The target was a DUF910 domain-containing protein from Streptococcaceae.

Target sequence: MKTLYDVQEFLKKRGYINLFSDRKDAIYFMAQELKAQYDAGLIPDNKEYFTADLILRREYRLESEKKS

Starting nanobody (VHH), numbered sequentially rather than by an antibody scheme: QVQLVESGGALVQPGGSLRLSCAASGFISGVISDRWYRQAPGKEREWVAAIFYAYGITTYEDSVKGRFTISRDDARNTVYLQMNSLKPEDTAVYYCAAVALVVDGGTGELIIVYHWGQGTQVTVSS

Predicted structure:
């Protein structure tokens, strides 16, 4: 797991679909869904959770730094 | 304060059908999706199906596509899982979940929260 696409596919296999048109919002809610599933015990491999979370934090920061 | 109660789990022969129900005992603000999960003995709990309130979108795990149908009766505040062509590998405890967007009272952030039912046993004997 290395890219935002990998995290999207990981969550899609766990019942998440993106309903948000804004990319920054989409990344934010992917992170919220990831945390909610982890807290519910749906992601038993801690490495997958922490790797996915790190990717989403990086992508959120990059999206936040784009010029308008 | 909200309780989800699953029902309809039973022992059934391969090829049979069951309909599971999940009734909510109260109003949940901010629900965006109802989902079904299942957990077989010795396995991880896995996603089965979801219905999203926006646009009525339904999604299914690959192994159940074409056999299972998720639906919702808003008037009864109940979600259903119609299971057809049941196989021994469908044997599991089935859990419903209501997924809501809520404002965290401590941080003010918008977060995702799962509300879980207690589970209902489905057994498909071979």

Nothing was measured experimentally; all structures and binding outcomes were computational predictions.

## Mutant 1: L110R

Next to the starting design, the L110R mutant was predicted to bind the target about equally well. In the binder's CDR3, L110 formed a backbone hydrogen bond to target Y28 and rested against target F29. Arginine preserved both interactions and added a salt bridge to target D25, which may have gained little because surface ion pairs compete with water. The mutation was not kept.

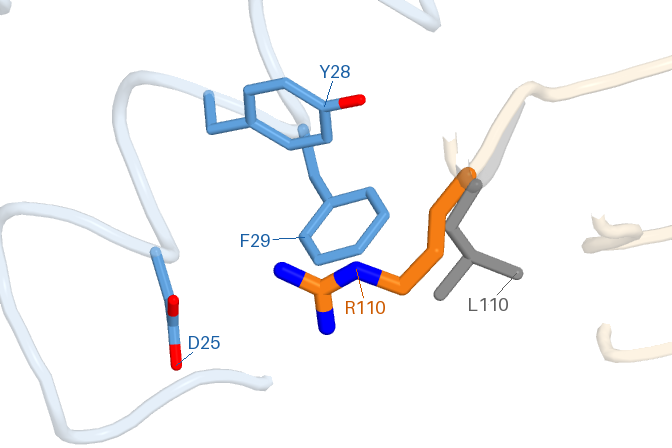
L110R beside target D25, Y28 and F29, with the old side chain in gray, the new one in orange and target residues in blue. In every panel, a dashed line is a polar contact in that particular model; the text goes by what most predictions agree on, which may be fewer bonds.

## Mutant 2: F52M

Per the model, F52M probably did not alter affinity for the target. Methionine covered the same target loop residues, I17 and L19, as the CDR2 phenylalanine, suggesting that either large hydrophobic side chain sufficed. Elsewhere, binder I32 reached target L19, binder R35 contacted target G15 and hydrogen-bonded to its backbone, and binder Y114 lost its packing against target Q37. F52 was retained.

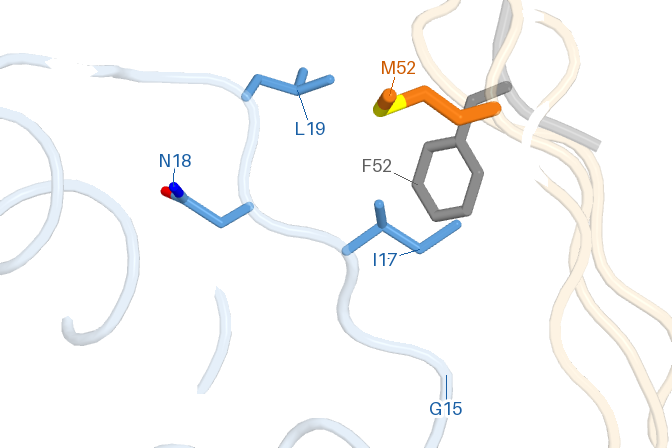
F52M with target G15, I17, N18 and L19.

## Mutant 3: I57W/I112V/Y114R

With I57W/I112V/Y114R, the binder ended up with far weaker predicted binding. Originally, I57 in CDR2 touched target I17, while I112 in CDR3 lay along target helix residues Q32, E33 and A36. Binder Y114 hydrogen-bonded to target E33 and contacted A36, Q37 and L42. The mutant could not be placed reliably on the target, and no single mutation could be blamed. All three were discarded.

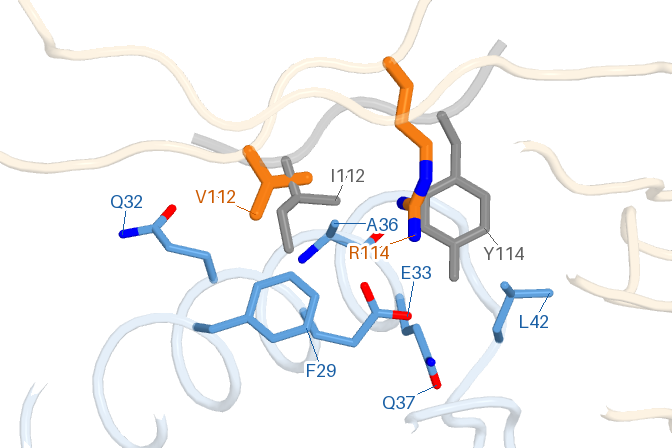
I112V and Y114R with target F29, Q32, E33, A36, Q37 and L42.

## Mutant 4: R35Y

R35Y was introduced into CDR1, and the computed outcome was a decline in binding. Binder R35 had formed a salt bridge with target E33, an interaction that neutral tyrosine cannot reproduce. Loss of this charge pairing was a plausible cause, although the mutant gave no dependable complex to inspect. The starting sequence remained the best design so far.

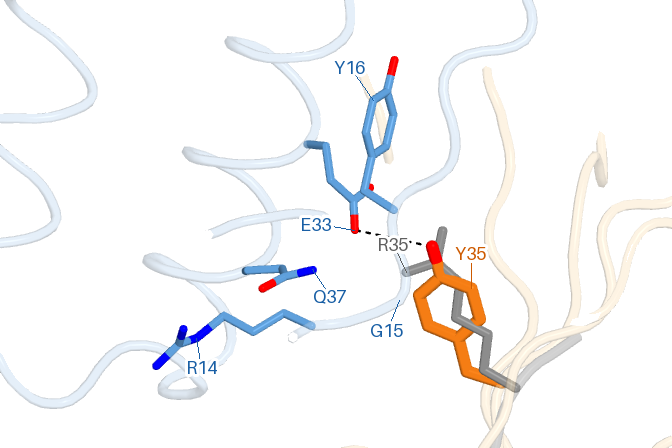
R35Y with target R14, G15, Y16, E33 and Q37.

## Mutant 5: L110P

Once L110P was in the sequence, predicted affinity was higher. Proline maintained the backbone hydrogen bond to target Y28 and the contact with F29, and now also packed against Y28. Its ring often sits well against aromatic side chains, and its restricted backbone may have helped hold CDR3 in the bound shape. Neither leucine nor arginine offered that combination. This mutant became the best design so far.

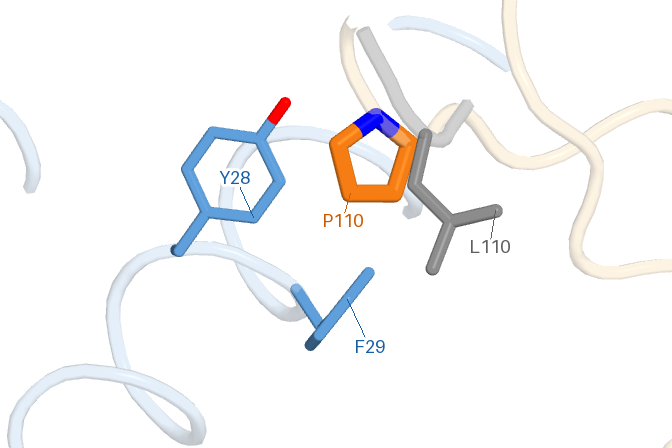
L110P with target Y28 and F29.

## Mutant 6: Y114N

The Y114N mutant's modelled affinity for the target decreased sharply. In the best design so far, binder Y114 hydrogen-bonded to target E33 and Q37 and lay against A36, Q37 and L42. Asparagine can also form hydrogen bonds, but it probably lacked the reach and broad nonpolar face needed to span this patch. No bound arrangement was predicted with confidence, and Y114 was retained.

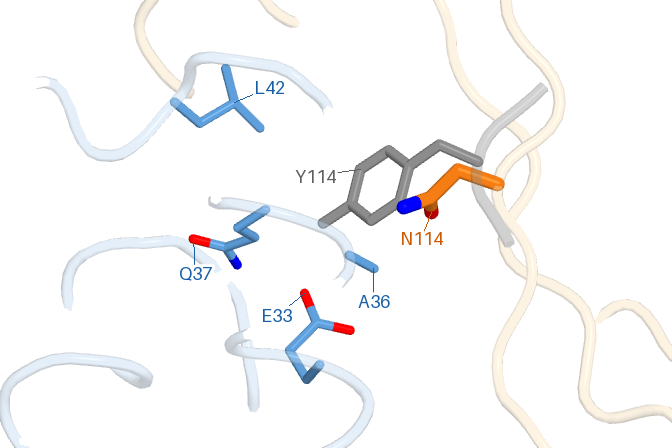
Y114N with target E33, A36, Q37 and L42.

## Mutant 7: I112R

Compared with the best design so far, the I112R mutant was predicted to bind worse. Arginine gained a hydrogen bond to target Q32 and a salt bridge to E33, but gave up isoleucine's contact with A36. Binder L101 also parted from target F29, and binder P110 left target Y28, its backbone bonding to Q32 instead. Although binder Y114 picked up target A40, the disturbed CDR3 packing apparently outweighed the new interactions. The mutation was dropped.

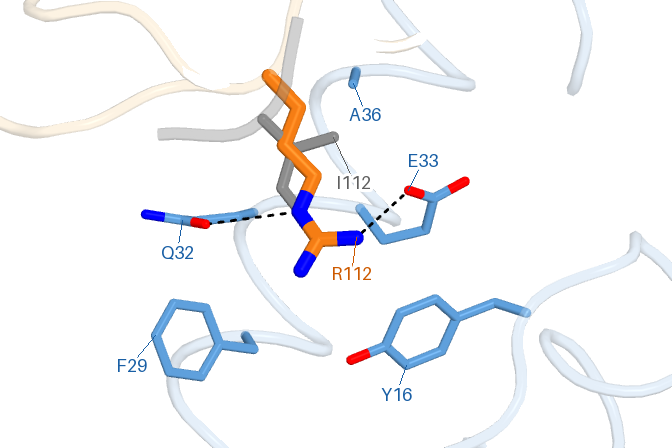
I112R with target Y16, F29, Q32, E33 and A36.

## Mutant 8: T58K/L101I/I112P

According to the model, T58K/L101I/I112P probably lowered affinity by a wide margin. Binder position 58 in CDR2 had no persistent target contact before or after, and position 101 in CDR3 stayed against target F29. Proline at 112 kept target Q32 but lost E33 and A36. That reduced coverage of the helix was a candidate explanation, though this mutant alone could not separate the three effects. The combination was not kept.

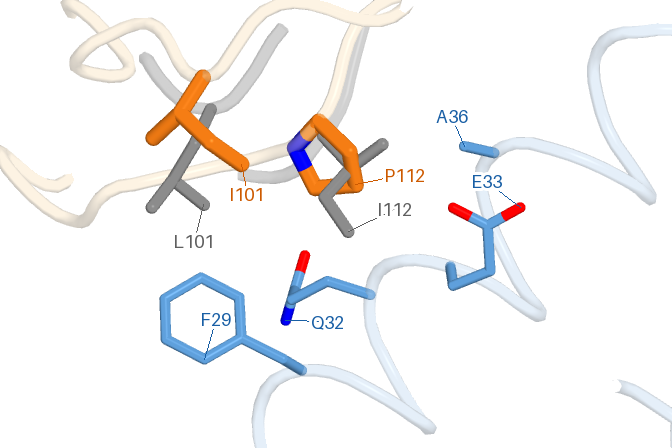
I112P and L101I with target F29, Q32, E33 and A36.

## Mutant 9: L101I

With L101I alone, the binder ended up binding far better in the prediction. Leucine had contacted target F29, whereas isoleucine met both F20 and F29, and binder I112 now reached target F29 as well. Moving the side-chain branch nearer the backbone probably improved the fit against these aromatic rings without sacrificing hydrophobicity. The other mutations in the preceding mutant had evidently masked this benefit. L101I was carried forward with L110P.

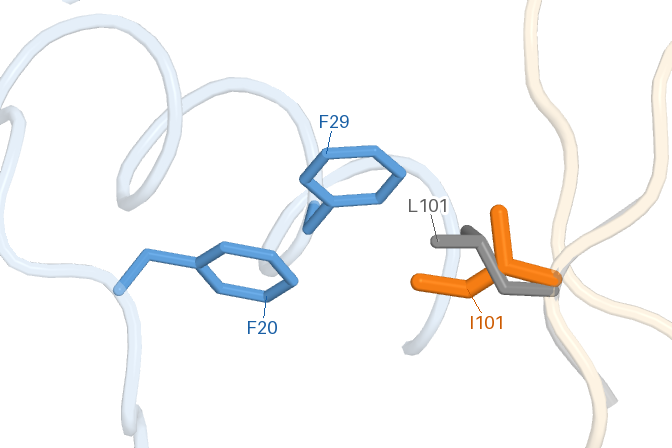
L101I with target F20 and F29.

## Mutant 10: I101T

The same position was then changed by I101T, and the result was a decline in predicted binding. Threonine lost the contact with target F20 and only grazed F29. It is β-branched like isoleucine, but smaller and polar, so branching alone appeared insufficient: the aromatic patch seemed also to require enough nonpolar surface. I101 was retained.

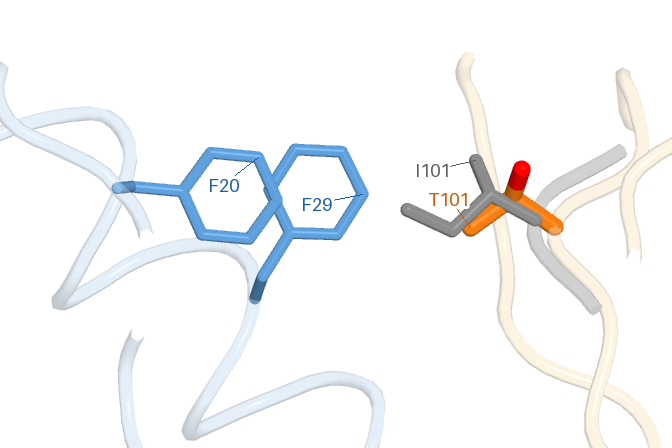
I101T with target F20 and F29.

## Mutant 11: T58K

Once T58K was in the sequence, computed affinity was essentially unchanged. Neither threonine nor lysine at this CDR2 position engaged the target consistently, and the mutation was not adopted. With T58K neutral and L101I favorable on their own, I112P became the likeliest source of the loss in mutant 8, although it had not been isolated.

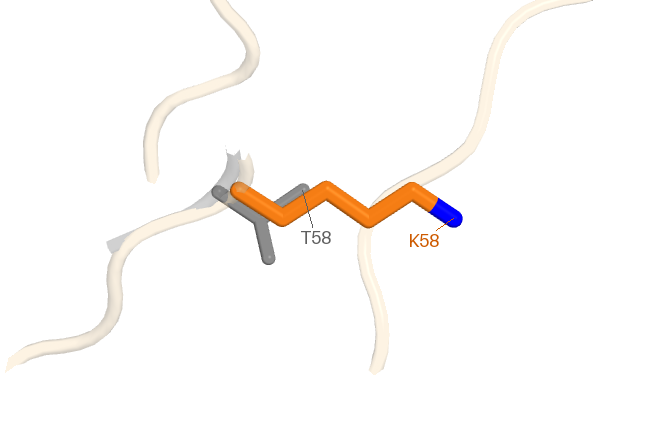
T58K, with no target residue near enough to be drawn.

## Mutant 12: E109R

The E109R mutant's predicted affinity for the target was maintained. Glutamate at this CDR3 position only brushed target Y28, while arginine settled against it. Neither the closer contact nor the charge reversal produced a net benefit, suggesting that this position at the edge of the interface contributed little. E109 was retained.

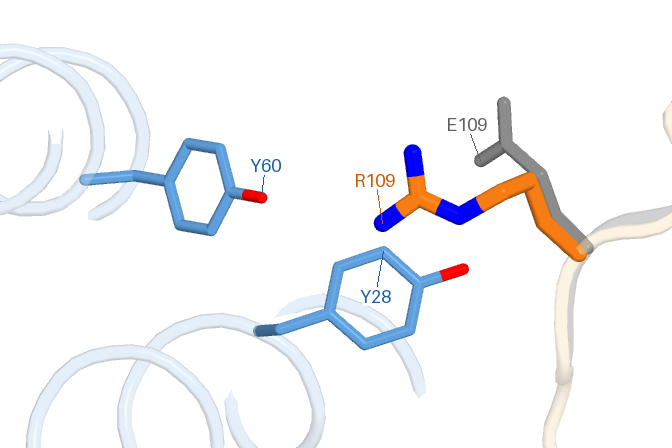
E109R with target Y28 and Y60.

## Mutant 13: S29P

Per the model, S29P probably left affinity as it was. Binder position 29 in CDR1 made no lasting contact with the target as either serine or proline. Any stiffening of the loop was apparently too small to matter by itself, and the best design so far was unchanged.

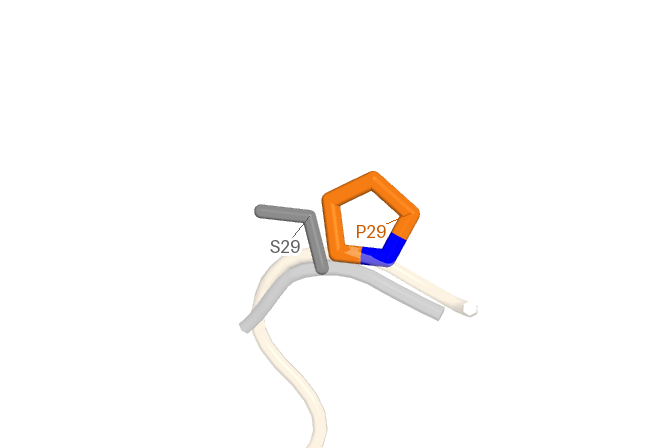
S29P in the binder, with no target residue within drawing range.

## Mutant 14: S29P/V31L/G105P

As for S29P/V31L/G105P, the binder ended up with stronger predicted binding. Binder positions 29 and 31 in CDR1 and 105 in CDR3 lacked stable target contacts both before and after, so contacts did not explain the gain. An indirect effect on loop shape was possible, since proline restricts the backbone and leucine adds bulk. S29P had been neutral alone, but the credit could not be assigned to any one mutation. All three were carried forward.

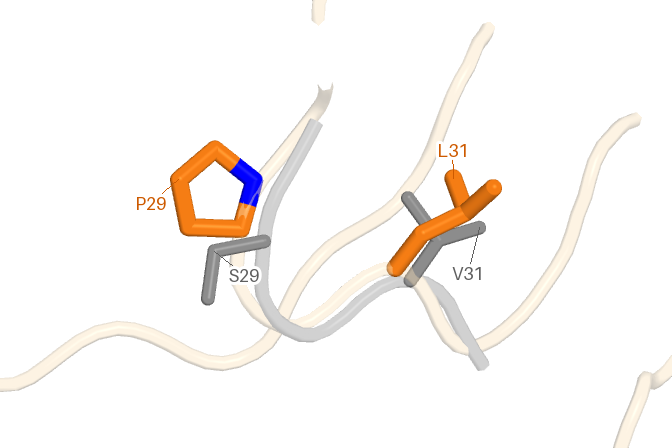
S29P and V31L in the binder, with no target residue close enough to appear.

## Mutant 15: A54D/E109M/I111L

A54D/E109M/I111L was introduced, and the modelled outcome was a steep decline in binding. Binder position 54 in CDR2 still only skimmed target L19, as did position 111 in CDR3 with target Q32, while M109 made fuller contact with target Y28. These small differences did not account for so large a loss. A charged aspartate near hydrophobic L19, or a subtle change in CDR3 shape, may have contributed. The set was discarded.

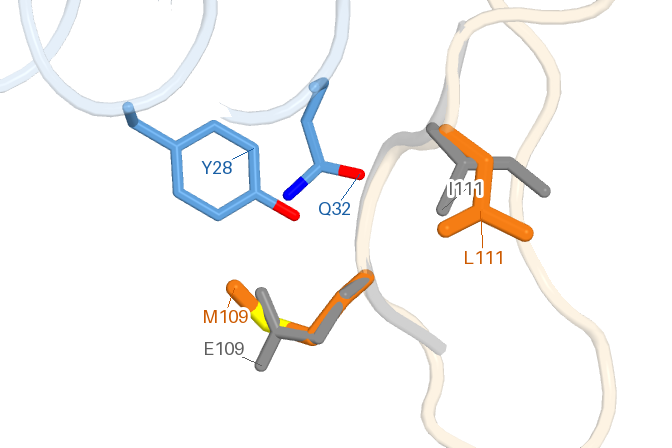
E109M and I111L with target Y28 and Q32.

## Mutant 16: F52S/E109Y/I112Y

With F52S/E109Y/I112Y in the sequence, expected affinity was much lower. Binder F52 had covered target Y16, I17 and L19, whereas serine scarcely reached I17 and L19. Position 109 stayed at the fringe of target Y28. Binder Y112 lost target A36, and nearby Y114 no longer packed against target E33 or L42.

Binder I32 gained a contact with target L19, and binder R35 and Y37 hydrogen-bonded to the target backbone at G15 and R14, respectively. These additions apparently could not offset poorer packing on both the loop and the helix, although the individual effects were unresolved. None of the mutations was kept.

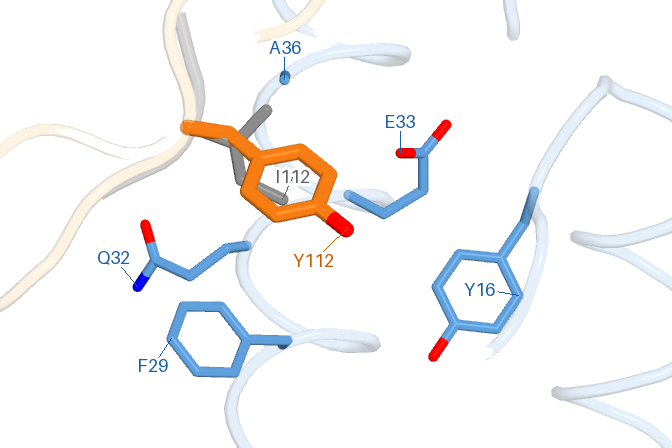
I112Y with target Y16, F29, Q32, E33 and A36.

## Mutant 17: G106L/P110L/I112V

Next to the best design so far, the G106L/P110L/I112V mutant was predicted to bind far worse. Binder position 106 had no regular target contact in either form. Leucine at 110 kept the backbone hydrogen bond to target Y28 but stopped packing against it, reversing an earlier favorable mutation, and the shorter valine at 112 lost target F29. Thinner coverage of this aromatic pair plausibly contributed, though replacing glycine could also have strained CDR3. The set was dropped.

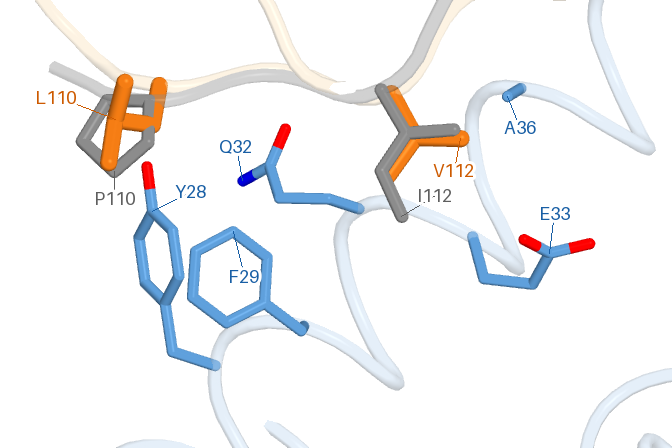
I112V and P110L with target Y28, F29, Q32, E33 and A36.

## Mutant 18: R35Q/I101V/I112Y

The model indicated that R35Q/I101V/I112Y probably reduced affinity greatly. Glutamine removed the charge that had paired with target E33, valine shortened a side chain resting on target F29, and tyrosine added bulk where I112 had fitted along the target helix. Each was a plausible liability, but they were changed together and the mutant's placement was too uncertain to interpret. The best design so far was retained.

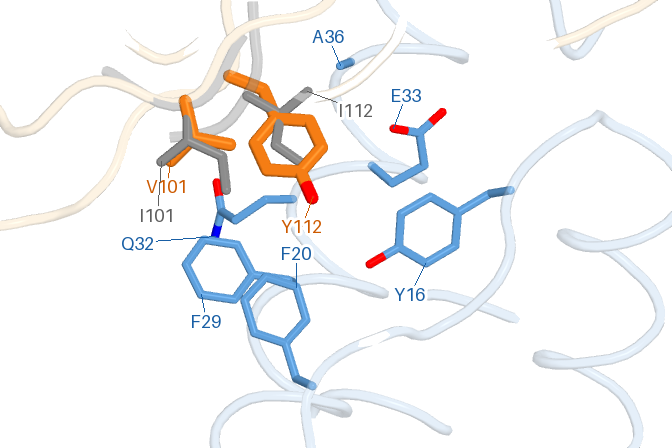
I112Y and I101V, with the mutant laid onto the earlier design's pose, beside target Y16, F20, F29, Q32, E33 and A36.

## Mutant 19: Y114R

The Y114R mutant's predicted affinity for the target fell steeply. Binder Y114 had hydrogen-bonded to target E33 while lying across E33, A36, Q37 and L42. Arginine could in principle pair with the glutamate, yet no reliable complex emerged. Together with Y114N, this suggested that the site needed tyrosine's aromatic ring, for which neither polarity nor length substituted. Y114R may likewise have sufficed to cause the loss in mutant 3. It was not kept.

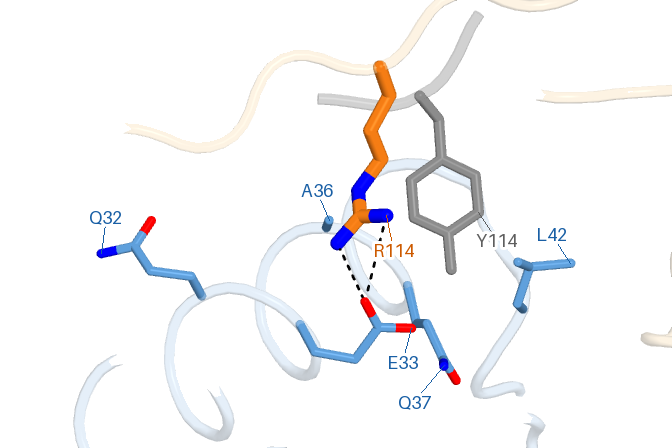
Y114R with target Q32, E33, A36, Q37 and L42.

## Final design and target preferences

The best design overall was mutant 14, which carried S29P/V31L/L101I/G105P/L110P relative to the start. It was predicted to bind far better than the starting nanobody, and its interface was modelled with confidence.

Final sequence: QVQLVESGGALVQPGGSLRLSCAASGFIPGLISDRWYRQAPGKEREWVAAIFYAYGITTYEDSVKGRFTISRDDARNTVYLQMNSLKPEDTAVYYCAAVAIVVDPGTGEPIIVYHWGQGTQVTVSS

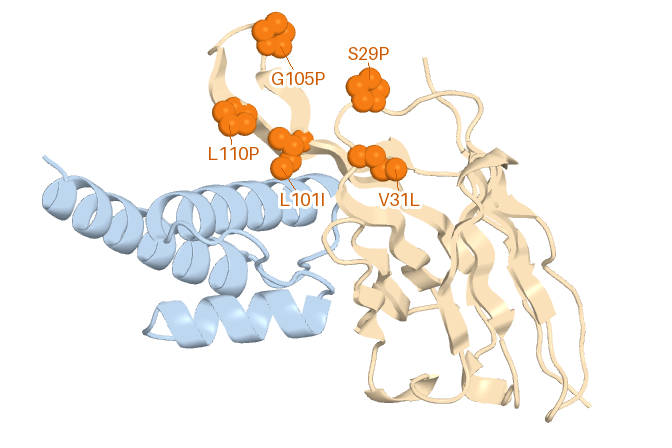
The whole final complex, with the target in pale blue, the binder in pale orange and the side chains that differ from the start as orange spheres.

The predictions favored a closely fitted, largely hydrophobic CDR3 against the target's helical surface. Isoleucine did best at binder position 101 against target F29, although its contact with F20 did not persist in the final model. Proline was preferred at 110 against target Y28 and F29, and isoleucine at 112 across target F29, Q32, E33 and A36. Tyrosine at 114 and arginine at 35 were also favored, engaging target E33 through a hydrogen bond and a salt bridge, respectively.

At the target loop around I17 and L19, binder position 52 accepted either phenylalanine or methionine, with binder I57 and T59 also touching I17. The framework completed the interface, though its contributions were untested: W47 lay against target K13 to G15, E44 met target P44, and Y37, R45 and W116 gathered around target L42. Away from the contacts, S29P/V31L/G105P helped as a group.

The predictions argued against removing the charge at binder position 35, placing a small polar residue at 101, or exchanging the ring at 114 for a polar or charged side chain. Every replacement of I112 accompanied weaker predicted binding, though only arginine was tested alone. New salt bridges from positions 110 and 112 brought no benefit; the predictions instead favored keeping the existing polar interactions with target E33 and refining the nonpolar fit around target Y28 and F29.